# Side-chain replacements in a nanobody against a Collinsella HPr domain-containing protein

The target is an HPr domain-containing protein from Collinsella, possibly just one domain of it: MLAACRAMGRGRAVELRRCRVVITFSHTITTPQGLHARPVVVICRAVLDHLSSVSVQLGERGASGSDMVGLMGLDGRGGDTLTFTIDGPDEHEVATEIRAICTQML

The starting binder is a nanobody (VHH) of 116 residues: EVKLVESGGGLVQPGGSLRLSCAASGSLSSLILVGWYRQTPGKQRDLVADIDNNGNTMYGDSVKGRFTISRDNTKNTVYLQMNSLKPEDTAVYYCYGYDPSLRKYWGQGTQVTVSS

Co-folded model of the target and the binder:
């Protein structure tokens, strides 16, 4: 996905050329245990092993993907939808790995 | 251990179509996520498309609307239907997958060349 950078404010100077793109995807939790310590550890390790930033949202609550306490604090339960935003040089690889984790453990 | 083997690459004219296949050793249903990356020399690998074991798909922005991923568990094969091909789609296409232990597997790659 291509996104415009913040407009430089005036006309064609914004040029809407390729800005750095982030990846966003969602996963609806299917397990009765929800976003408990085990999947949180696995997600956190995956994020820390890569260069990209990851943020995780559940409704109005958010946490960094590298913040195990924050992720636990989201209190994700079966039926909840997590939204991941990934930004960085290896964002596709991180996104693919997190989607695999979600599919297997959430 | 799972082995992934790609086929269906080749030379095609702009605007043409190709269908890539990725055959999995053992059972494809044992892979929780399967899909395709592509790589142009000197560039990073790009996500093309993948599909999880629930049927959820993801596509790279540059191929959305033109490429379709599907899988046939009875044939142990993942397909990538590529339509409206452009010279920019020229790359080596790699099949990849994740198993339930979150181990990642890559195929050897198949060349797709889009040229007049």

Residues are numbered sequentially along each chain, without an antibody numbering scheme. All structures and outcomes here are computed predictions, with no experiment behind them.

The site is mainly a helical stretch of the target from H92 to Q104, with F25 on a nearby strand. At one end, the binder's framework residues Y37 and L47 meet target H92. In the middle, binder L33, Y96 and Y98 gather around target T96, while binder D50 forms a salt bridge with target R99. At the other end, binder I32, P100 and L102 meet the target around A100, I101 and Q104.

Each mutant makes one replacement in the working design, which is the best design so far and initially the starting nanobody.

## D52N

Binder D52, in CDR2, only grazes target T103. Taken alone, D52N is predicted to bind more tightly than the starting design, and it becomes the working design.

N52 rests against T103 and hydrogen-bonds to it, while binder N56 gains backbone and side-chain hydrogen bonds to target R99. Asparagine keeps aspartate's size, drops its charge and can donate hydrogen bonds as well as accept them, which plausibly lets the loop settle against the helix.

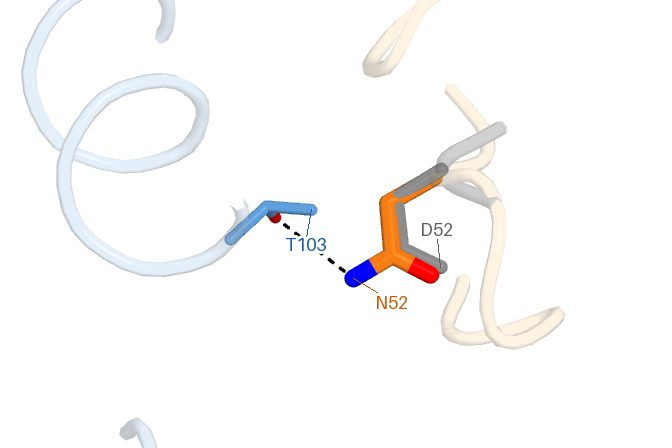
D52N is shown near target T103, with the old side chain gray, the new one orange and target residues blue. Throughout, dashed lines are the polar contacts of just the one model drawn; the text counts only contacts that most of the models share.

## Y98R

In CDR3, binder Y98 lies across target T96, E97 and A100. Set against the working design, Y98R is a far weaker predicted binder and is dropped.

The model finds no reliable placement for this mutant, so its contacts are unknown. Arginine might seem a natural partner for E97, but a flexible, charged chain probably cannot cover the helix as a flat ring does.

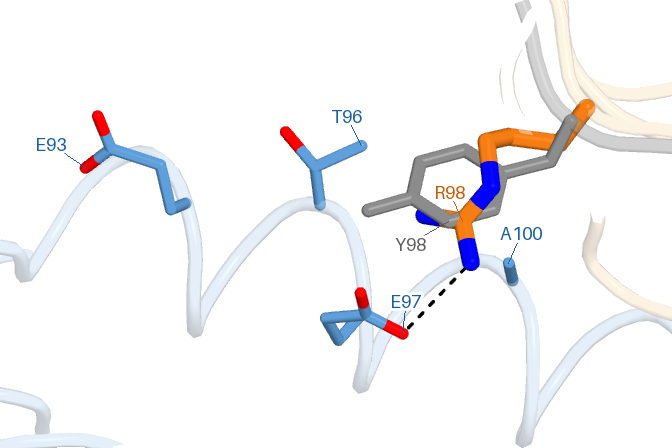
Y98R is shown with target E93, T96, E97 and A100.

## N52E

Binder N52 now touches and hydrogen-bonds to target T103. Per the model, N52E probably impairs recognition severely, so asparagine stays.

No dependable complex emerges. Glutamate restores the negative charge and adds length. Since aspartate also fares worse than asparagine, this spot seems to prefer a neutral amide to a carboxylate.

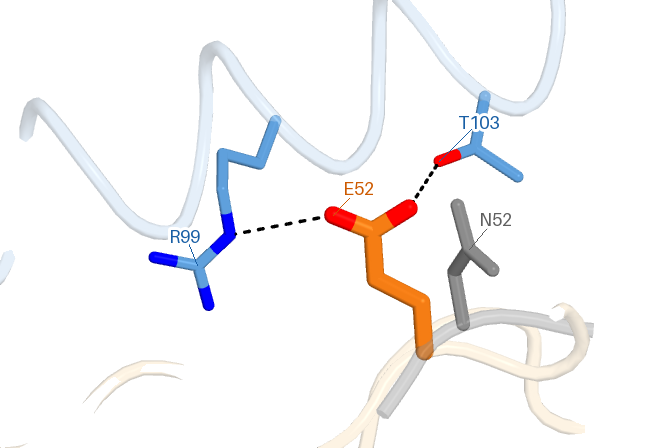
N52E is shown with target R99 and T103.

## P100F

In the working design, P100 of the binder's CDR3 makes only glancing contact with target Q104. The prediction is that P100F may well bind less tightly, and proline is retained.

F100 leans on Q104 and makes a backbone hydrogen bond to it. These contacts do not explain the decline, a reminder that more contact need not mean a better design.

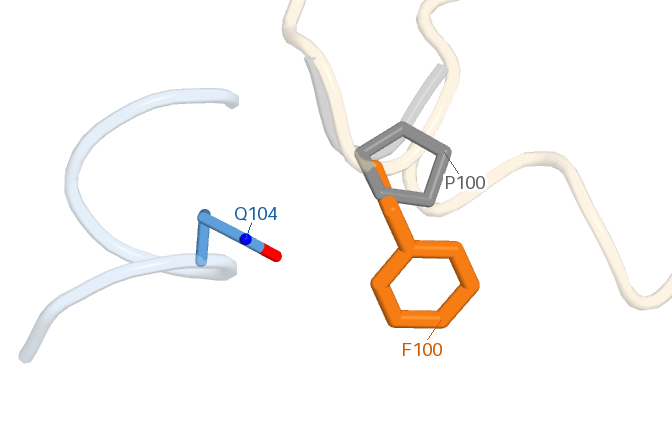
P100F is shown beside target Q104.

## L102A

Binder L102, also in CDR3, sits against target A100 and I101. Compared with the working design, L102A is computed to be a much weaker binder and is discarded.

The model cannot position this mutant with confidence. Alanine keeps only a methyl group of leucine's side chain, and likely falls short of this nonpolar patch.

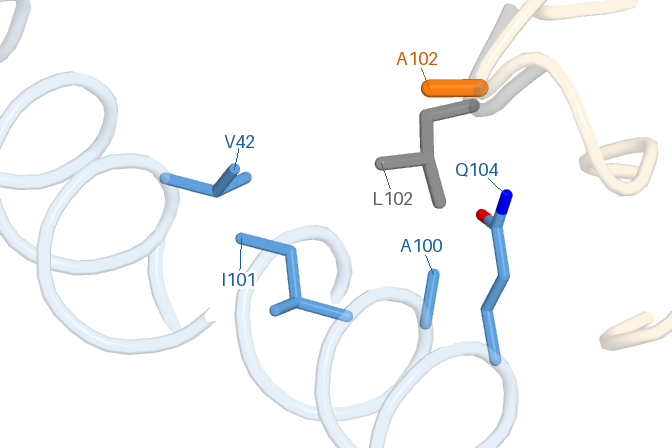
L102A is shown with target V42, A100, I101 and Q104.

## L33F

From CDR1, binder L33 contacts target T96, R99 and A100 at the center of the site. The model suggests that L33F greatly impairs recognition, so leucine remains.

No trustworthy arrangement of the chains is found. Both side chains are hydrophobic, so shape is the likelier problem: a larger, rigid ring may not fit this close to the helix.

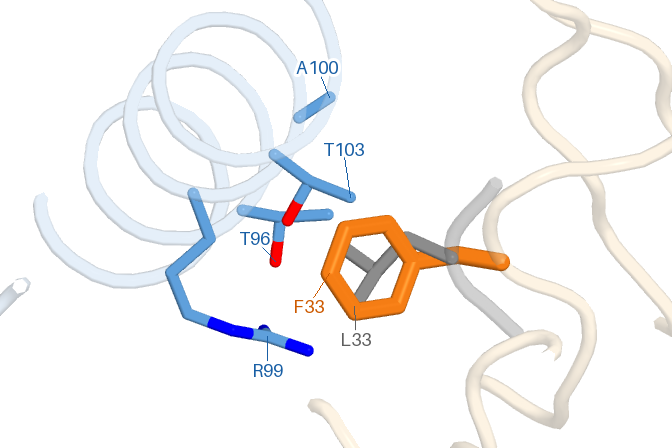
L33F is shown with target T96, R99, A100 and T103.

## P100R

Binder P100, which just brushes target Q104, is changed to arginine. On its own, P100R is expected to bind about as tightly as the working design, which stays unchanged.

R100 lies against Q104 and hydrogen-bonds to it through the backbone, while a hydrogen bond from binder N56 to target R99 disappears. The gain and loss may offset each other.

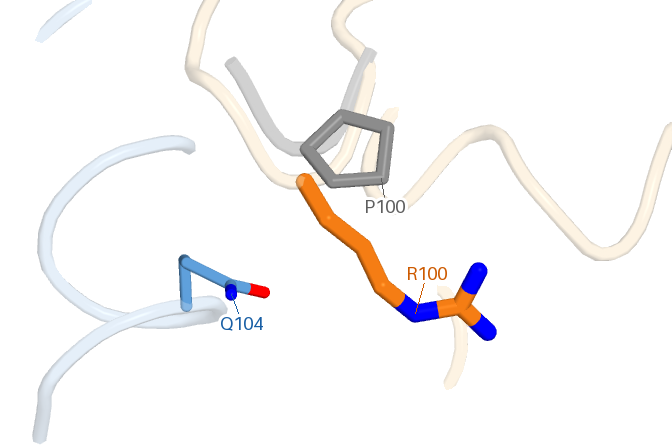
P100R is shown beside target Q104.

## Y96E

Binder Y96, at the base of CDR3, rests on target T96. Next to the working design, Y96E is a weaker predicted binder and is not kept.

E96 scarcely reaches T96, and binder Y37 loses its hydrogen bond to the backbone of target H92, although binder D50 gains packing against target R99. Glutamate lacks the ring's broad surface, and its charge may be unwelcome near the target's acidic E93 and E97.

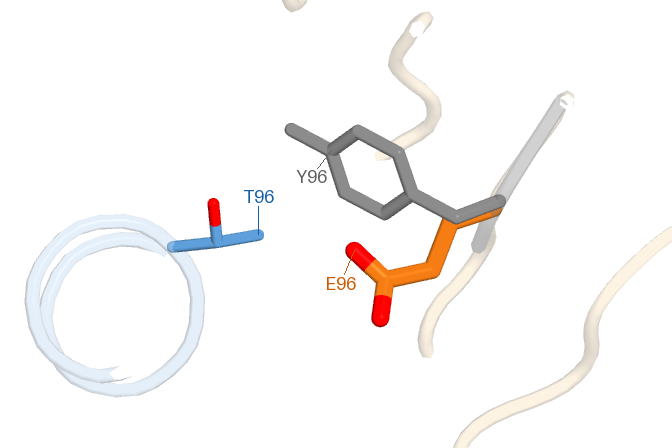
Y96E is shown beside target T96.

## L102V

Valine replaces binder L102, the leucine against target A100 and I101. According to the model, L102V probably damages recognition badly, and it is set aside.

The binder's placement is too uncertain to read contacts from. Valine is nonpolar but shorter than leucine and branched closer to the backbone, so hydrophobic character alone appears insufficient.

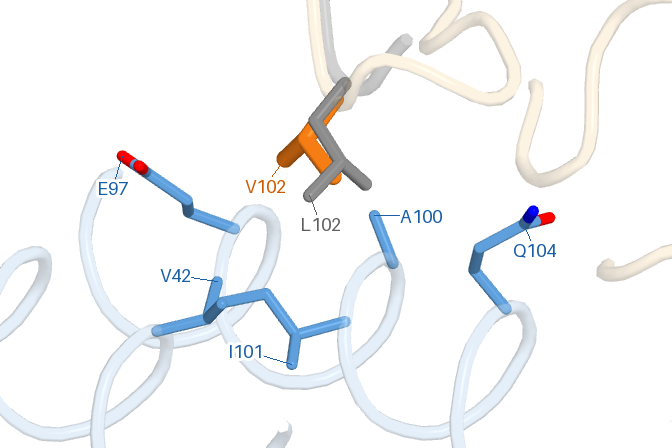
L102V is shown with target V42, E97, A100, I101 and Q104.

## L102H

Histidine takes the place of binder L102 beside target A100 and I101. This mutant is predicted to bind far less tightly than the working design, which keeps its leucine.

Again, no convincing complex forms. Histidine supplies bulk, but as a flat, polar ring. Together with alanine and valine, it suggests that this patch needs both reach and an aliphatic surface.

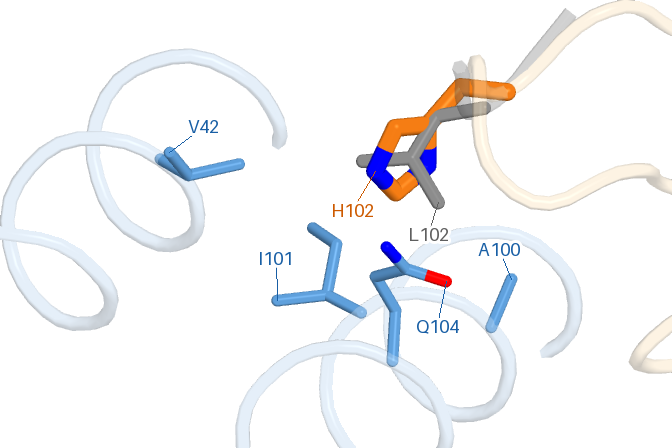
L102H is shown with target V42, A100, I101 and Q104.

## P100Q

Glutamine replaces binder P100, which lightly touches target Q104. Set against the working design, P100Q is an equivalent binder in the prediction and is not adopted.

Q100 makes a backbone hydrogen bond to target Q104, as phenylalanine and arginine do. None of them improves the design, so this bond does not seem to decide the outcome.

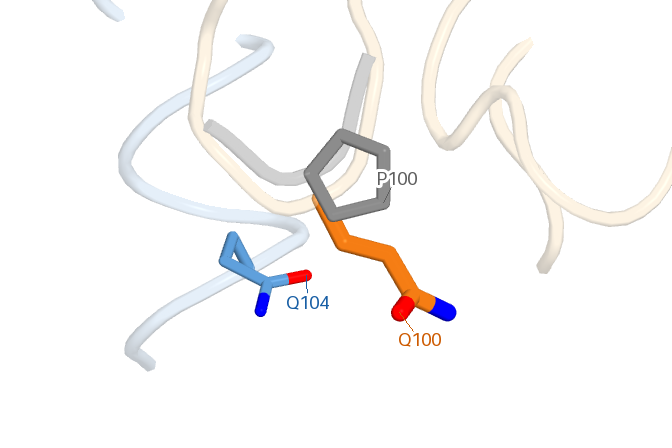
P100Q is shown beside target Q104.

## M58N

Binder M58, in CDR2, bridges target F25 and R99. Per the model, M58N probably impairs recognition, and methionine stays.

N58 still touches R99 but no longer reaches F25. Binder L33 also loses target T96, and binder N56 loses its hydrogen bonds to R99. A short, polar amide is a poor partner for a phenyl ring, and giving up that contact may loosen the surrounding interface.

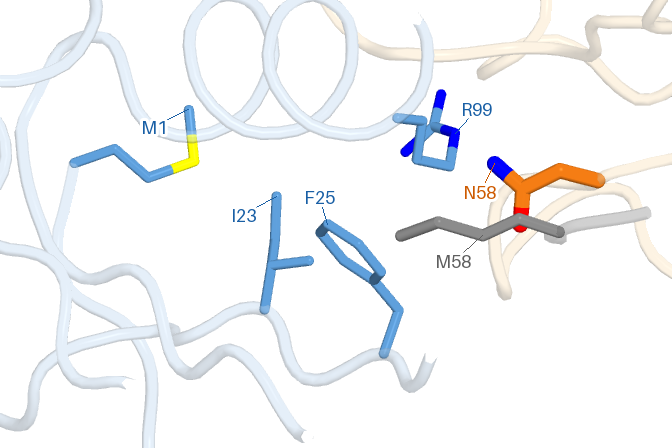
M58N is shown with target M1, I23, F25 and R99.

## M58L

Leucine replaces binder M58 where it meets target F25 and R99. Taken alone, M58L is expected to bind more tightly, and it joins D52N in the working design.

L58 keeps both contacts, and binder D50 now nestles against R99 in addition to forming its salt bridge. Leucine preserves the nonpolar surface that asparagine lacks, and being less flexible than methionine, it may hold this corner more steadily.

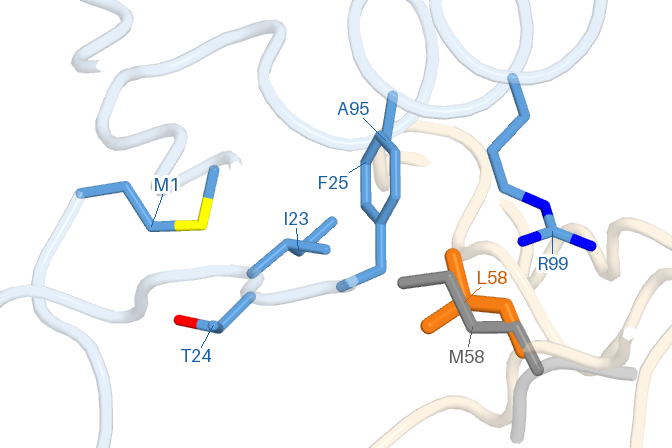
M58L is shown with target residues including I23, F25, A95 and R99.

## I32T

Binder I32, in CDR1, lies against target A100 and Q104. Relative to the updated working design, I32T is computed to be a weaker binder and is rejected.

T32 keeps both contacts, reaches target T103 and hydrogen-bonds to Q104. However, binder P100 loses the backbone hydrogen bond to Q104 that it has in this working design. The new polar contact may simply not repay the loss of isoleucine's nonpolar bulk.

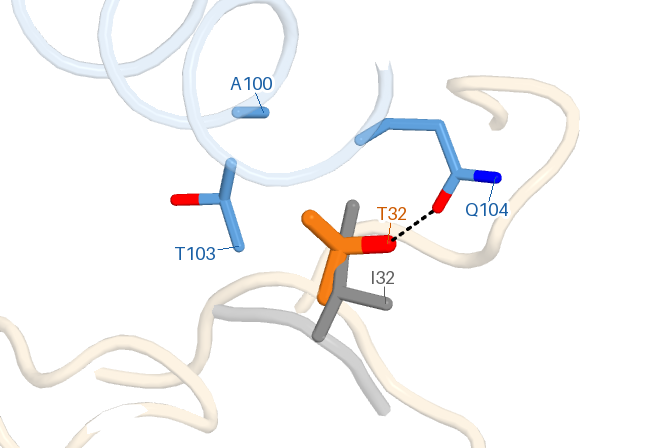
I32T is shown with target A100, T103 and Q104.

## L102G

Glycine removes the side chain of binder L102, which covers target A100 and I101. The model indicates that L102G sharply impairs recognition, so it is not carried forward.

G102 has no lasting contact with the target. Elsewhere, binder I32 loses target Q104, binder L33 loses target A100, and binder Y37 loses its packing against target T96. The spread of these losses suggests that leucine helps seat the whole nanobody.

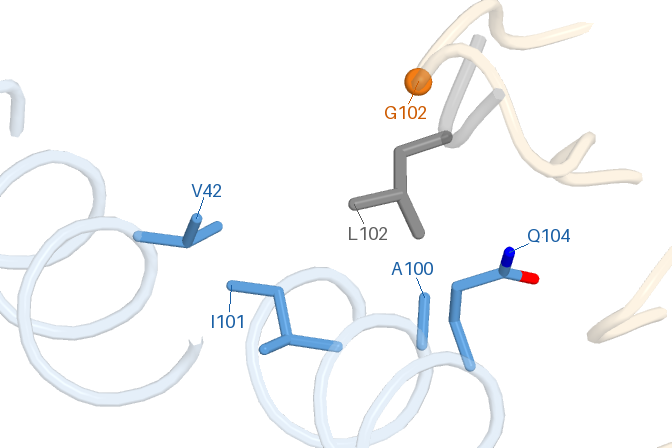
L102G is shown with target V42, A100, I101 and Q104.

## L33F in the L58 background

Binder L33, still against target T96, R99 and A100, is changed to phenylalanine with L58 now present. The mutant is predicted to bind far less tightly than the working design and is dropped.

As before, the model settles on no reliable placement. If the ring is too bulky, the change at binder position 58 does not make room for it.

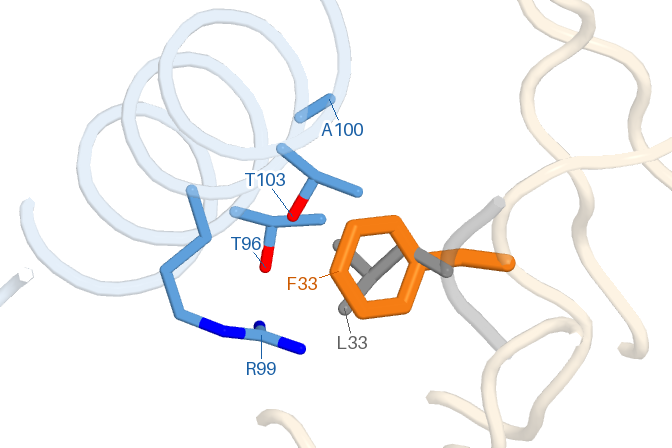
L33F is shown with target T96, R99, A100 and T103.

## T57Q

Binder T57, in CDR2, makes only marginal contact with target R99. Set against the working design, T57Q is predicted to be an equivalent binder, so threonine is kept.

Q57 likewise just skims R99, and binder D46 gains a contact with target H92 without evident benefit. Position 57 probably contributes little directly.

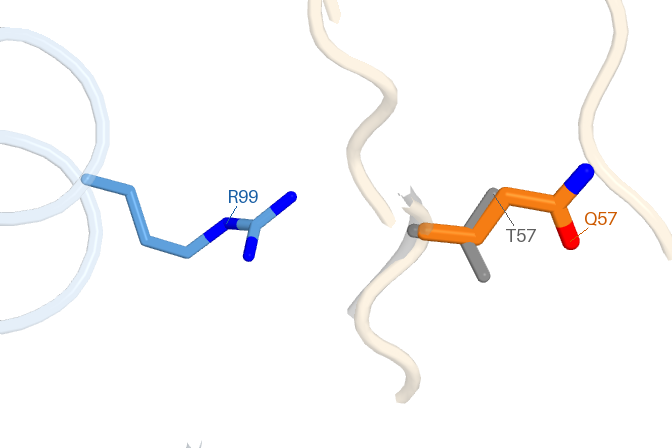
T57Q is shown beside target R99.

## The final design

The best design overall carries D52N and M58L: EVKLVESGGGLVQPGGSLRLSCAASGSLSSLILVGWYRQTPGKQRDLVADINNNGNTLYGDSVKGRFTISRDNTKNTVYLQMNSLKPEDTAVYYCYGYDPSLRKYWGQGTQVTVSS

It is predicted to bind far better than the starting nanobody, although confidence in its modelled interface is only moderate.

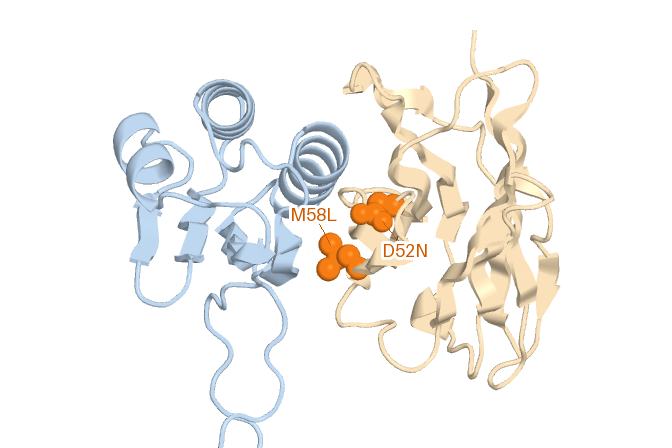
The whole final complex is shown with the target pale blue, the binder pale orange and the side chains that differ from the start as orange spheres.

## What the target wants from a binder

The predictions favor close, mostly nonpolar coverage of the target helix around T96, A100 and I101. Binder L102, L33 and Y98 appear to carry this core, since every replacement tried there brings a large predicted loss. They point to leucine at 102 and 33 and an aromatic ring at 98, supported by tyrosine at 96 and isoleucine at 32.

In CDR2, the predictions favor a neutral amide at binder position 52 for target T103, and a nonpolar side chain at 58 for target F25 and R99, with leucine the best tried. Binder D50 and N56 supply polar partners for R99, and binder Y37 and L47 hold target H92, though none of these is tested by replacement.

The changes to avoid are shrinking L102 or making it polar, enlarging L33 to phenylalanine, and trading Y96 or Y98 for charged side chains. A carboxylate at 52 and a small polar residue at 32 or 58 are also disfavored. Binder position 57 accepts glutamine, and position 100 accepts glutamine or arginine while disfavoring phenylalanine, but neither offers a predicted gain.